Student: The target is the DSBA-like thioredoxin domain-containing protein from Dubosiella newyorkensis.

Target sequence: MKIKYWADFECPYCFISETNLYEAVHELGMEDDVEIEMKAYELDPKASKHYTLSIQEKFEKEEGMSPAEAQQRFHQIHRYAEDADLHFDFTKMRYTNDFDAHRLYKYACEQGVEDKIRPLLFEAYFIENKELANRETLYEVARKAGLNHHKVEEMLDSEAYKDDVRKDESQAEILEIESVPYFMIGEQIVPGYRDKKQFKEILKNNTESGKTGASCSPKSCG

Starting minibinder: MRRIRLSLPRSVLSPLGFMPARRRDDDGDDARYRFIFDVDDDDDTDFEGLTEPQLLERVARIFAR

Modelled complex:
Amino acid sequence: MKIKYWADFECPYCFISETNLYEAVHELGMEDDVEIEMKAYELDPKASKHYTLSIQEKFEKEEGMSPAEAQQRFHQIHRYAEDADLHFDFTKMRYTNDFDAHRLYKYACEQGVEDKIRPLLFEAYFIENKELANRETLYEVARKAGLNHHKVEEMLDSEAYKDDVRKDESQAEILEIESVPYFMIGEQIVPGYRDKKQFKEILKNNTESGKTGASCSPKSCG
Amino acid sequence: MRRIRLSLPRSVLSPLGFMPARRRDDDGDDARYRFIFDVDDDDDTDFEGLTEPQLLERVARIFAR
């Protein structure tokens, strides 16, 4: 079963929901039955590479939220994070342009370390409160994932993977995706935040619907 | 499944756990976002006939299954 989702490393619901999805797959023992692909999405592709506004300020000034609406949103995000055993203060995030973080992710996919680097990119932003536009942040994340520093530096200094990121974003535009996370689980569209229990039900339903190769594919179960 | 396409304000999207893309066309708090989801074939809800509180409640219930 193929799972694709559009997500941004600076989106809290993306971080929380993917954590829930991977844990749901693990608890169902479905790691060998699913293939999961994160596709690039930028909430603000024109964001500055320099930190300018706090998340509170962005909500109020760019999204038009009242202070009360922003506080309600922070409360919800923190509750969903706690339910996923994620511990961060979303008010402390340093939002910057993260196009190069998406390029680094594409490179890591080609190198076969996407499952290492993906959580490290989210954690750099949400847990360590780093700026994803910052080259030193990207080098540290890459080092932790086992990538060669000089190859990463060369990649970031070039045009490499720019088109790969833009291709995912063009696909999102064709699909009329205007908010994230946005999951496609098999053929089913699953937009927005889901908890682990909800992902388990969705995974089970899509396995049962594909029952011709369901609990035991004809070949792999022997 | 049948696929539903709506145009939703941030006030409905936010409680459902979405981050909408940044808009620079400056509609302010009137900005609306395309939103696509699947429902069971036997769900005959007239989504366009619902108020925003009703729409939020109905979509949240569908997502909770």

Tutor: Every structure and binding outcome here is a prediction, with no measurement behind it.

Student: What does Arg3Glu + Arg10Ala + Met19Arg + Tyr33Asp do to the binder?

Tutor: Predicted binding is far weaker, and no reliable pose emerges. In the parent, loop residue Met19 nestles among the target's Pro12, Tyr13, Leu43 and Phe59, a probably awkward place for a charge. Asp33 may also repel the target's Glu178, though neither mutation is isolated.

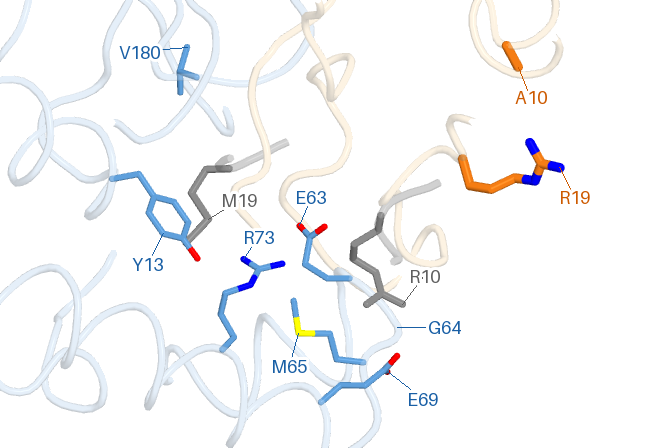
Met19Arg and Arg10Ala overlaid on the parent's pose near target Tyr13, Glu63 and Val180, with old side chains gray, new ones orange and target residues blue. These views use one predicted model apiece and draw its polar contacts as dashes; only those that persist from model to model count as bonds in the text.

Student: What about Arg34Phe + Phe35Lys, in the second strand?

Tutor: The modelled interface deteriorates sharply, leaving the binder's placement uncertain. Phenylalanine cannot keep Arg34's salt bridge to the target's Glu176, and lysine puts a charge where Phe35 rests on the target's nonpolar Pro191. Either could contribute.

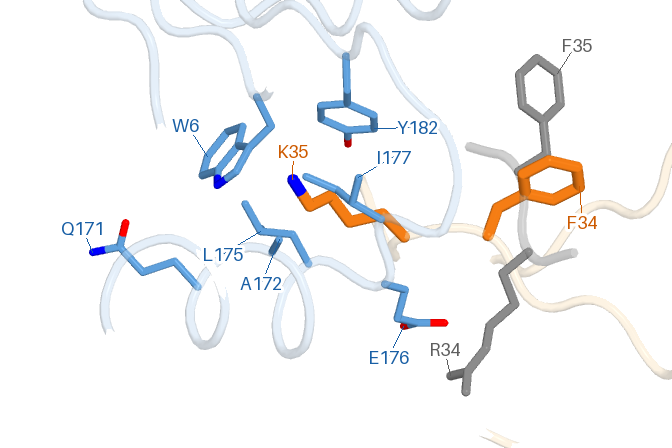
Arg34Phe and Phe35Lys on the parent's pose, near target Leu175, Glu176 and Tyr182.

Student: And Ser14Ala + Met19Thr + Arg34Ser + Asp38Ile?

Tutor: It underperforms badly in silico, without a dependable pose. These mutations remove side chains that bond to the target: Ser14 to Arg73, Arg34 to Glu176, and Asp38 to the Ile189 backbone. Met19 also shrinks, so the losses may add up.

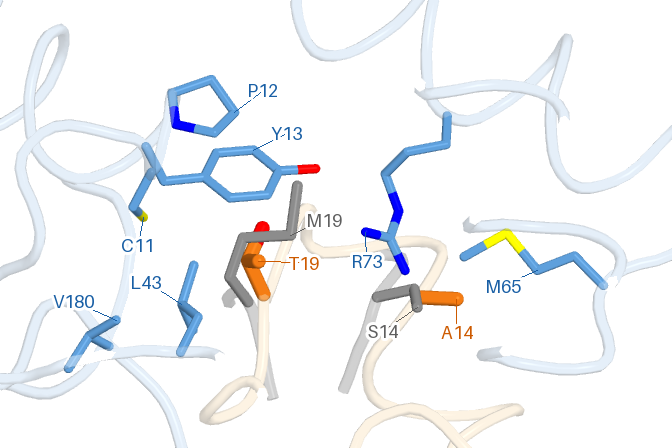
Met19Thr and Ser14Ala on the parent's pose, near target Tyr13, Leu43 and Arg73.

Student: How does Ser14His + Phe18Leu fare?

Tutor: Predicted affinity is much higher, and this becomes the parent. In the first helix, Ser14 contacts only the target's Arg73, whereas His14 also packs against Phe59 and Met65 and hydrogen-bonds to Tyr13 and Glu63. Its polar ring seems suited to this mixed surface. In the following loop, Leu18 keeps phenylalanine's contacts with the target's Ser179, Pro191 and Gly192 and adds Val180. The two mutations share the credit.

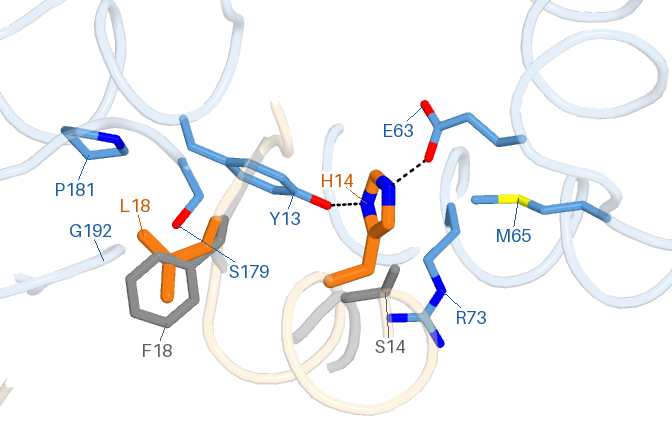
Phe18Leu and Ser14His with target Tyr13, Glu63, Arg73 and Ser179.

Student: What follows from Leu18Met + Phe63Asp?

Tutor: The predicted effect is strongly negative. Met18 loses the target's Val180. In the second helix, Asp63 forms a salt bridge with the target's Arg194, but the ring that packed there is gone, and the binder's Phe37 leaves Pro191. A new charge pair apparently cannot replace that packing.

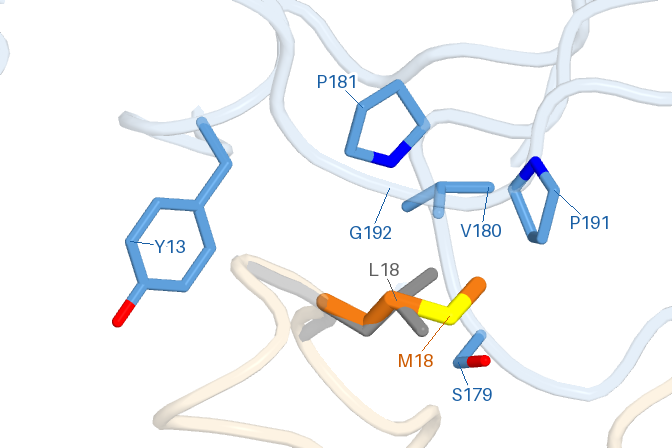
Leu18Met with target Ser179, Val180, Pro191 and Gly192.

Student: And Leu16Phe + Ala64Asn?

Tutor: Predicted binding is much weaker. Position 16 keeps its backbone bond to the target's Tyr193, and position 64 still just grazes Gln198. However, His14 loses its hold on the target's Tyr13, Phe59 and Glu63, perhaps because the bulkier Phe16 shifts their shared helix.

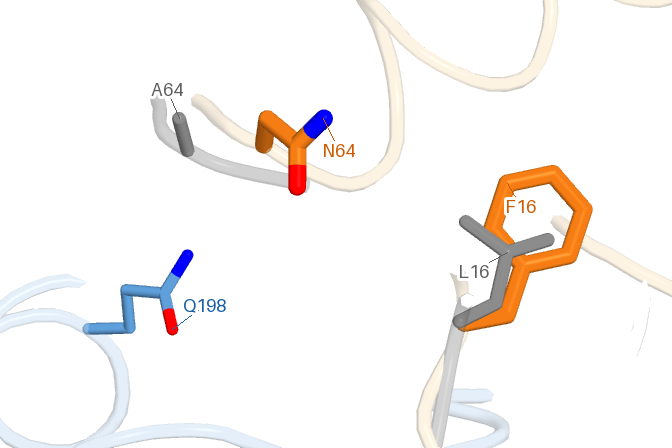
Leu16Phe and Ala64Asn, shown with target Gln198.

Student: What happens with Arg32Asp + Tyr33Lys?

Tutor: The modelled interface deteriorates severely, and no convincing pose remains. The parent's Arg32 brushes the target's Glu178, and Tyr33 packs against it. Aspartate may be repelled, while lysine, despite its complementary charge, lacks the ring's flat surface.

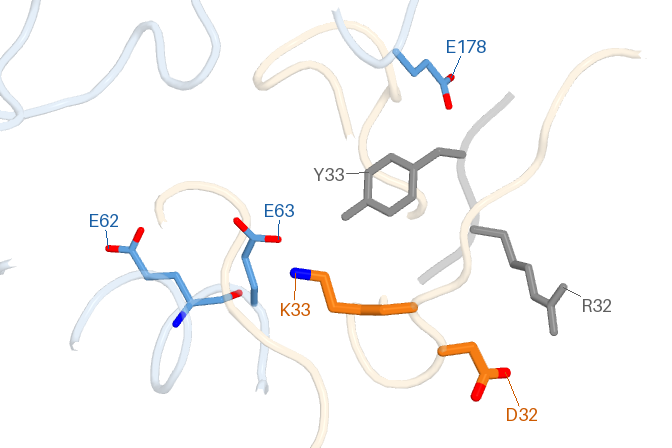
Tyr33Lys and Arg32Asp on the parent's pose, near target Glu62, Glu63 and Glu178.

Student: And with Arg3Lys + Arg22Ile + Arg23Asp + Asp38Ile?

Tutor: Predicted affinity is far lower, with the pose unresolved. In the parent's loop, Arg22 forms salt bridges with the target's Asp44 and Glu62, and Arg23 with Glu178. Removing one positive charge and reversing the other plausibly clashes with this acidic surface, although the other two mutations may matter too.

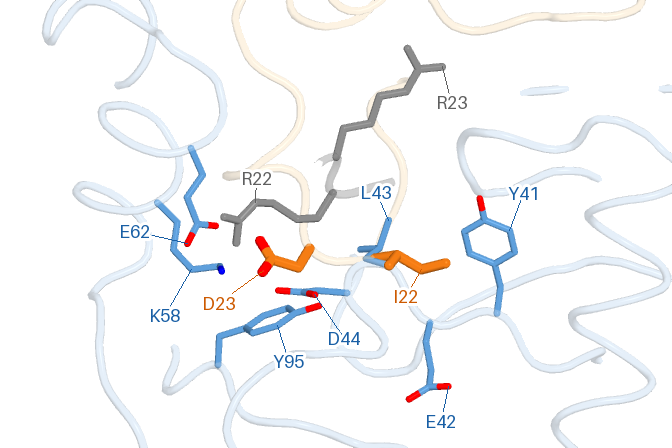
Arg22Ile and Arg23Asp on the parent's pose, near target Asp44, Lys58 and Glu62.

Student: What does Leu18Tyr + Ala64Ser give?

Tutor: A large negative predicted effect. Tyr18 touches the same target residues as leucine, and Ser64 remains peripheral. Elsewhere, the binder's Arg10 and Leu16 lose hydrogen bonds to the backbone of the target's Glu63 and Tyr193, respectively. The ring may fit less comfortably, but the contacts do not settle the cause.

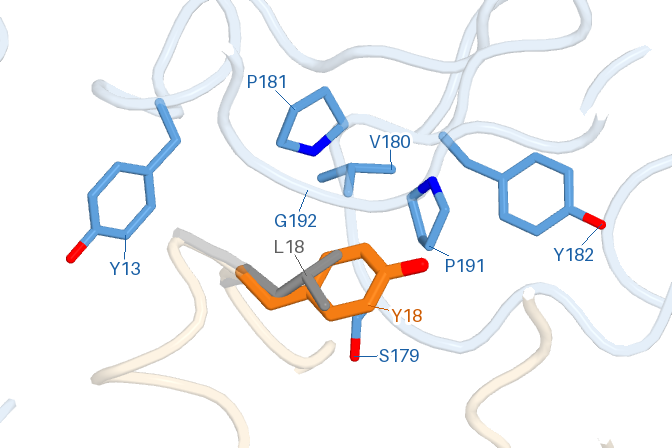
Leu18Tyr with target Ser179, Val180, Pro191 and Gly192.

Student: How about Met1Ile + Arg24Tyr + Tyr33His + Asp38Gln?

Tutor: It underperforms the parent in silico. Tyr24 replaces arginine's salt bridge to the target's Asp44 with a hydrogen bond and drops the bond to Lys46's backbone. The binder's Phe37 also leaves Pro191. His33 still meets the target's Glu178 and Gln38 gains contacts, seemingly too little to compensate.

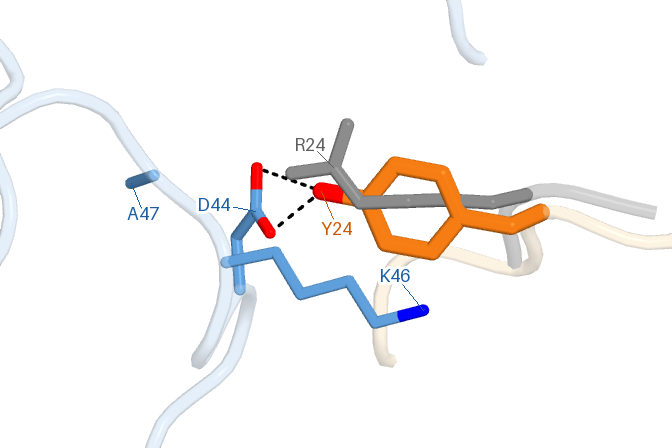
Arg24Tyr with target Asp44, Lys46 and Ala47.

Student: And His14Arg + Met19Ala + Asp29Ala + Phe35Leu?

Tutor: Predicted binding is far weaker, and the binder finds no trustworthy pose. Arginine replaces the well-connected His14 beside the target's Arg73, risking repulsion. Positions 19 and 35 lose bulk at the same time, so blame cannot be assigned to one site.

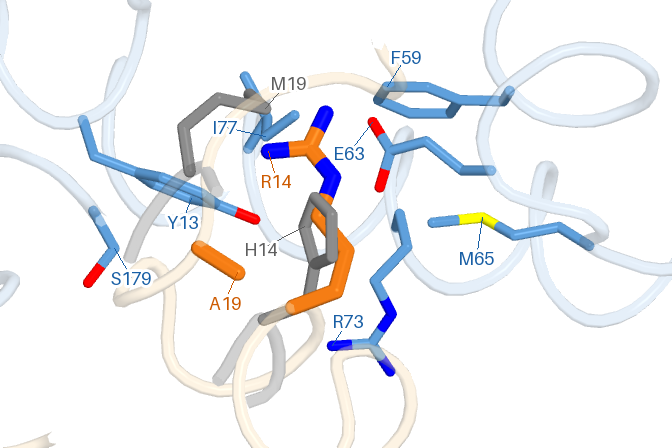
Met19Ala and His14Arg on the parent's pose, near target Tyr13, Phe59 and Arg73.

Student: What comes of Pro15Arg + Met19Thr + Arg34Ser + Glu52Arg?

Tutor: The modelled interface deteriorates greatly. Thr19 keeps the target's Leu43 and the backbone bond to Val180, but loses Pro12, Tyr13 and Phe59. Ser34 gives up the target's Glu176. His14 also slips from Tyr13 and Phe59, possibly because replacing its rigid neighbor Pro15 disturbs the helix.

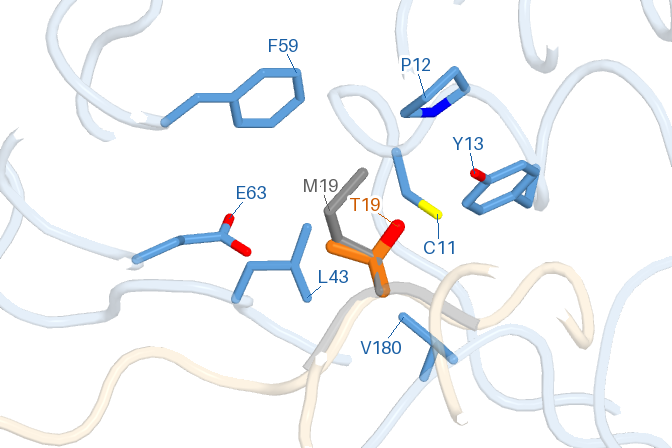
Met19Thr with target Pro12, Tyr13, Leu43 and Phe59.

Student: And Arg3Val + Arg10Lys + His14Asn + Phe63Trp?

Tutor: Predicted affinity is about the same, so the parent stays. Val3 still packs on the target's Ile189, Lys10 keeps the salt bridge to Glu63, and Trp63 covers Pro191 and Arg194. Asn14 loses the target's Phe59 and Met65 but hydrogen-bonds to Arg73. Each replacement preserves part of its predecessor's role, which may explain the tie.

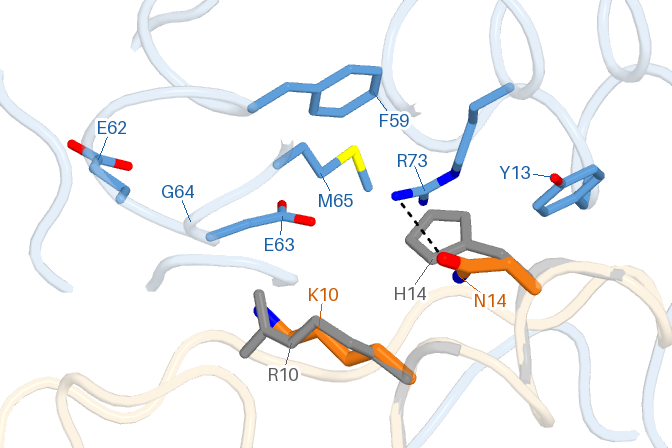
His14Asn and Arg10Lys with target Tyr13, Glu63 and Arg73.

Student: What about Leu13Val + Leu18Val + Pro20Glu + Arg22Gln?

Tutor: The predicted effect is heavily negative, with no credible pose. Gln22 cannot keep arginine's two salt bridges, and Glu20 brings negative charge near the target's Glu63 and Glu178. The shorter Val18 may also underfill leucine's site.

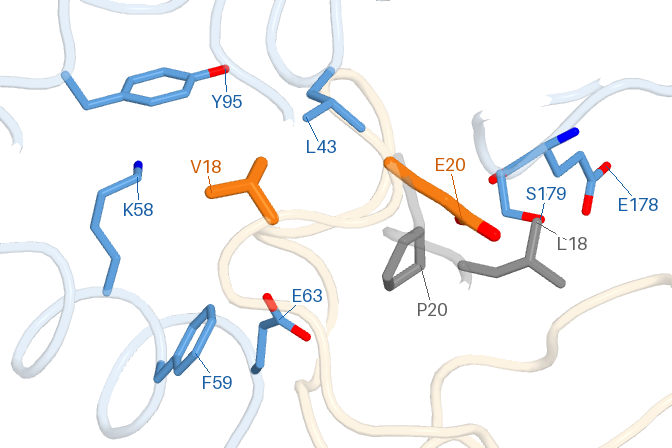
Leu18Val and Pro20Glu on the parent's pose, near target Glu63, Glu178 and Ser179.

Student: How does Ser11Asn + Arg34Val + Phe35Leu + Asp40Pro do?

Tutor: It outperforms the parent in silico and replaces it. Val34 loses the salt bridge to the target's Glu176, yet packs against Glu176 and Glu178 and keeps its backbone bond to the latter. Leu35 still meets the target's Pro191, and the binder's Ile36 now packs on Ile189. Valine favors strands, so this segment may sit better. Asn11 and Pro40 make little or no target contact, but could contribute indirectly.

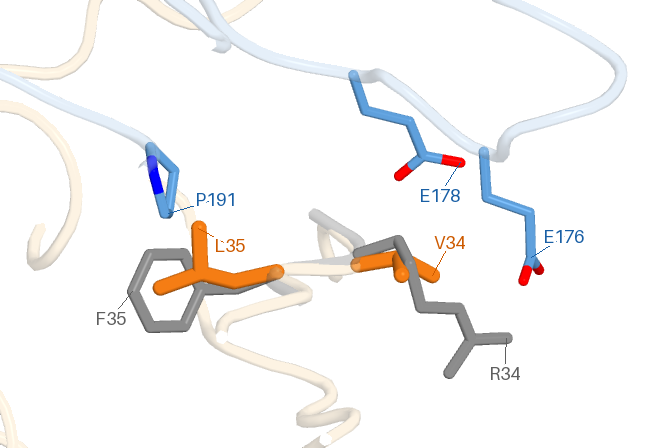
Arg34Val and Phe35Leu with target Glu176, Glu178 and Pro191.

Student: And Met19Ala + Ala21Arg?

Tutor: Predicted binding is essentially unchanged, and the parent is kept. Ala19 loses the target's Pro12 and Phe59 but retains Tyr13 and Leu43, while Arg21 adds Pro45. Their backbone bonds to the target's Val180 and Glu178 survive. Methionine is therefore dispensable here, though Arg21 may be offsetting its loss.

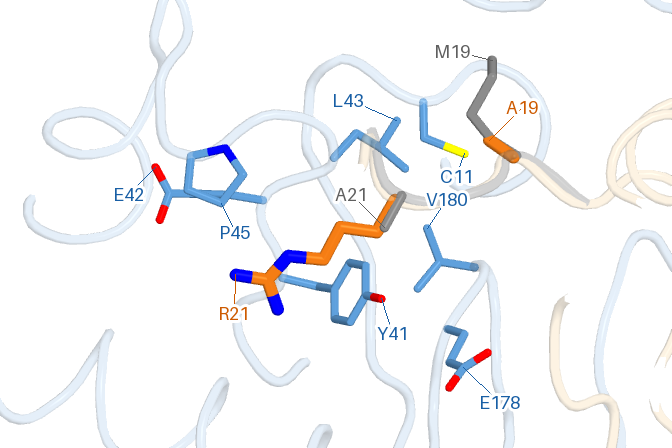
Met19Ala and Ala21Arg with target Tyr41, Leu43, Pro45 and Val180.

Student: Which design is best overall?

Tutor: The one carrying Ser14His + Phe18Leu and then Ser11Asn + Arg34Val + Phe35Leu + Asp40Pro. Its predicted binding is far stronger than the starting design's, with a confidently modelled interface.

Final sequence: MRRIRLSLPRNVLHPLGLMPARRRDDDGDDARYVLIFDVPDDDDTDFEGLTEPQLLERVARIFAR

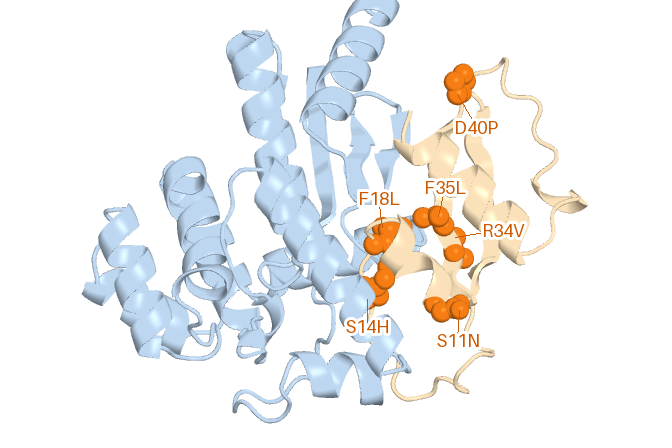
The final complex, with the target pale blue, the binder pale orange and side chains that differ from the start as orange spheres.

Student: So what does this target want from a binder?

Tutor: The predictions favor a loop whose backbone, at binder positions 17, 19, 21 and 22, bonds to the target's Tyr193, Val180, Glu178 and Leu43, respectively. They favor histidine at 14, with asparagine tolerated alongside other mutations, leucine at 18, and a nonpolar residue at 19. Arginines at 22 to 24 suit the target's acidic Asp44, Glu62 and Glu178. In the second strand, they favor tyrosine at 33, valine at 34 and nonpolar residues at 35 to 37 against the target's Ile189 and Pro191, joined by an aromatic ring at binder position 63.

They disfavor acidic residues facing the target's Glu178, charges at binder positions 19, 35 or 63, loss of the loop arginines, and bulky rings at 16 or 18. Since these mutations all come in groups, each preference remains an inference.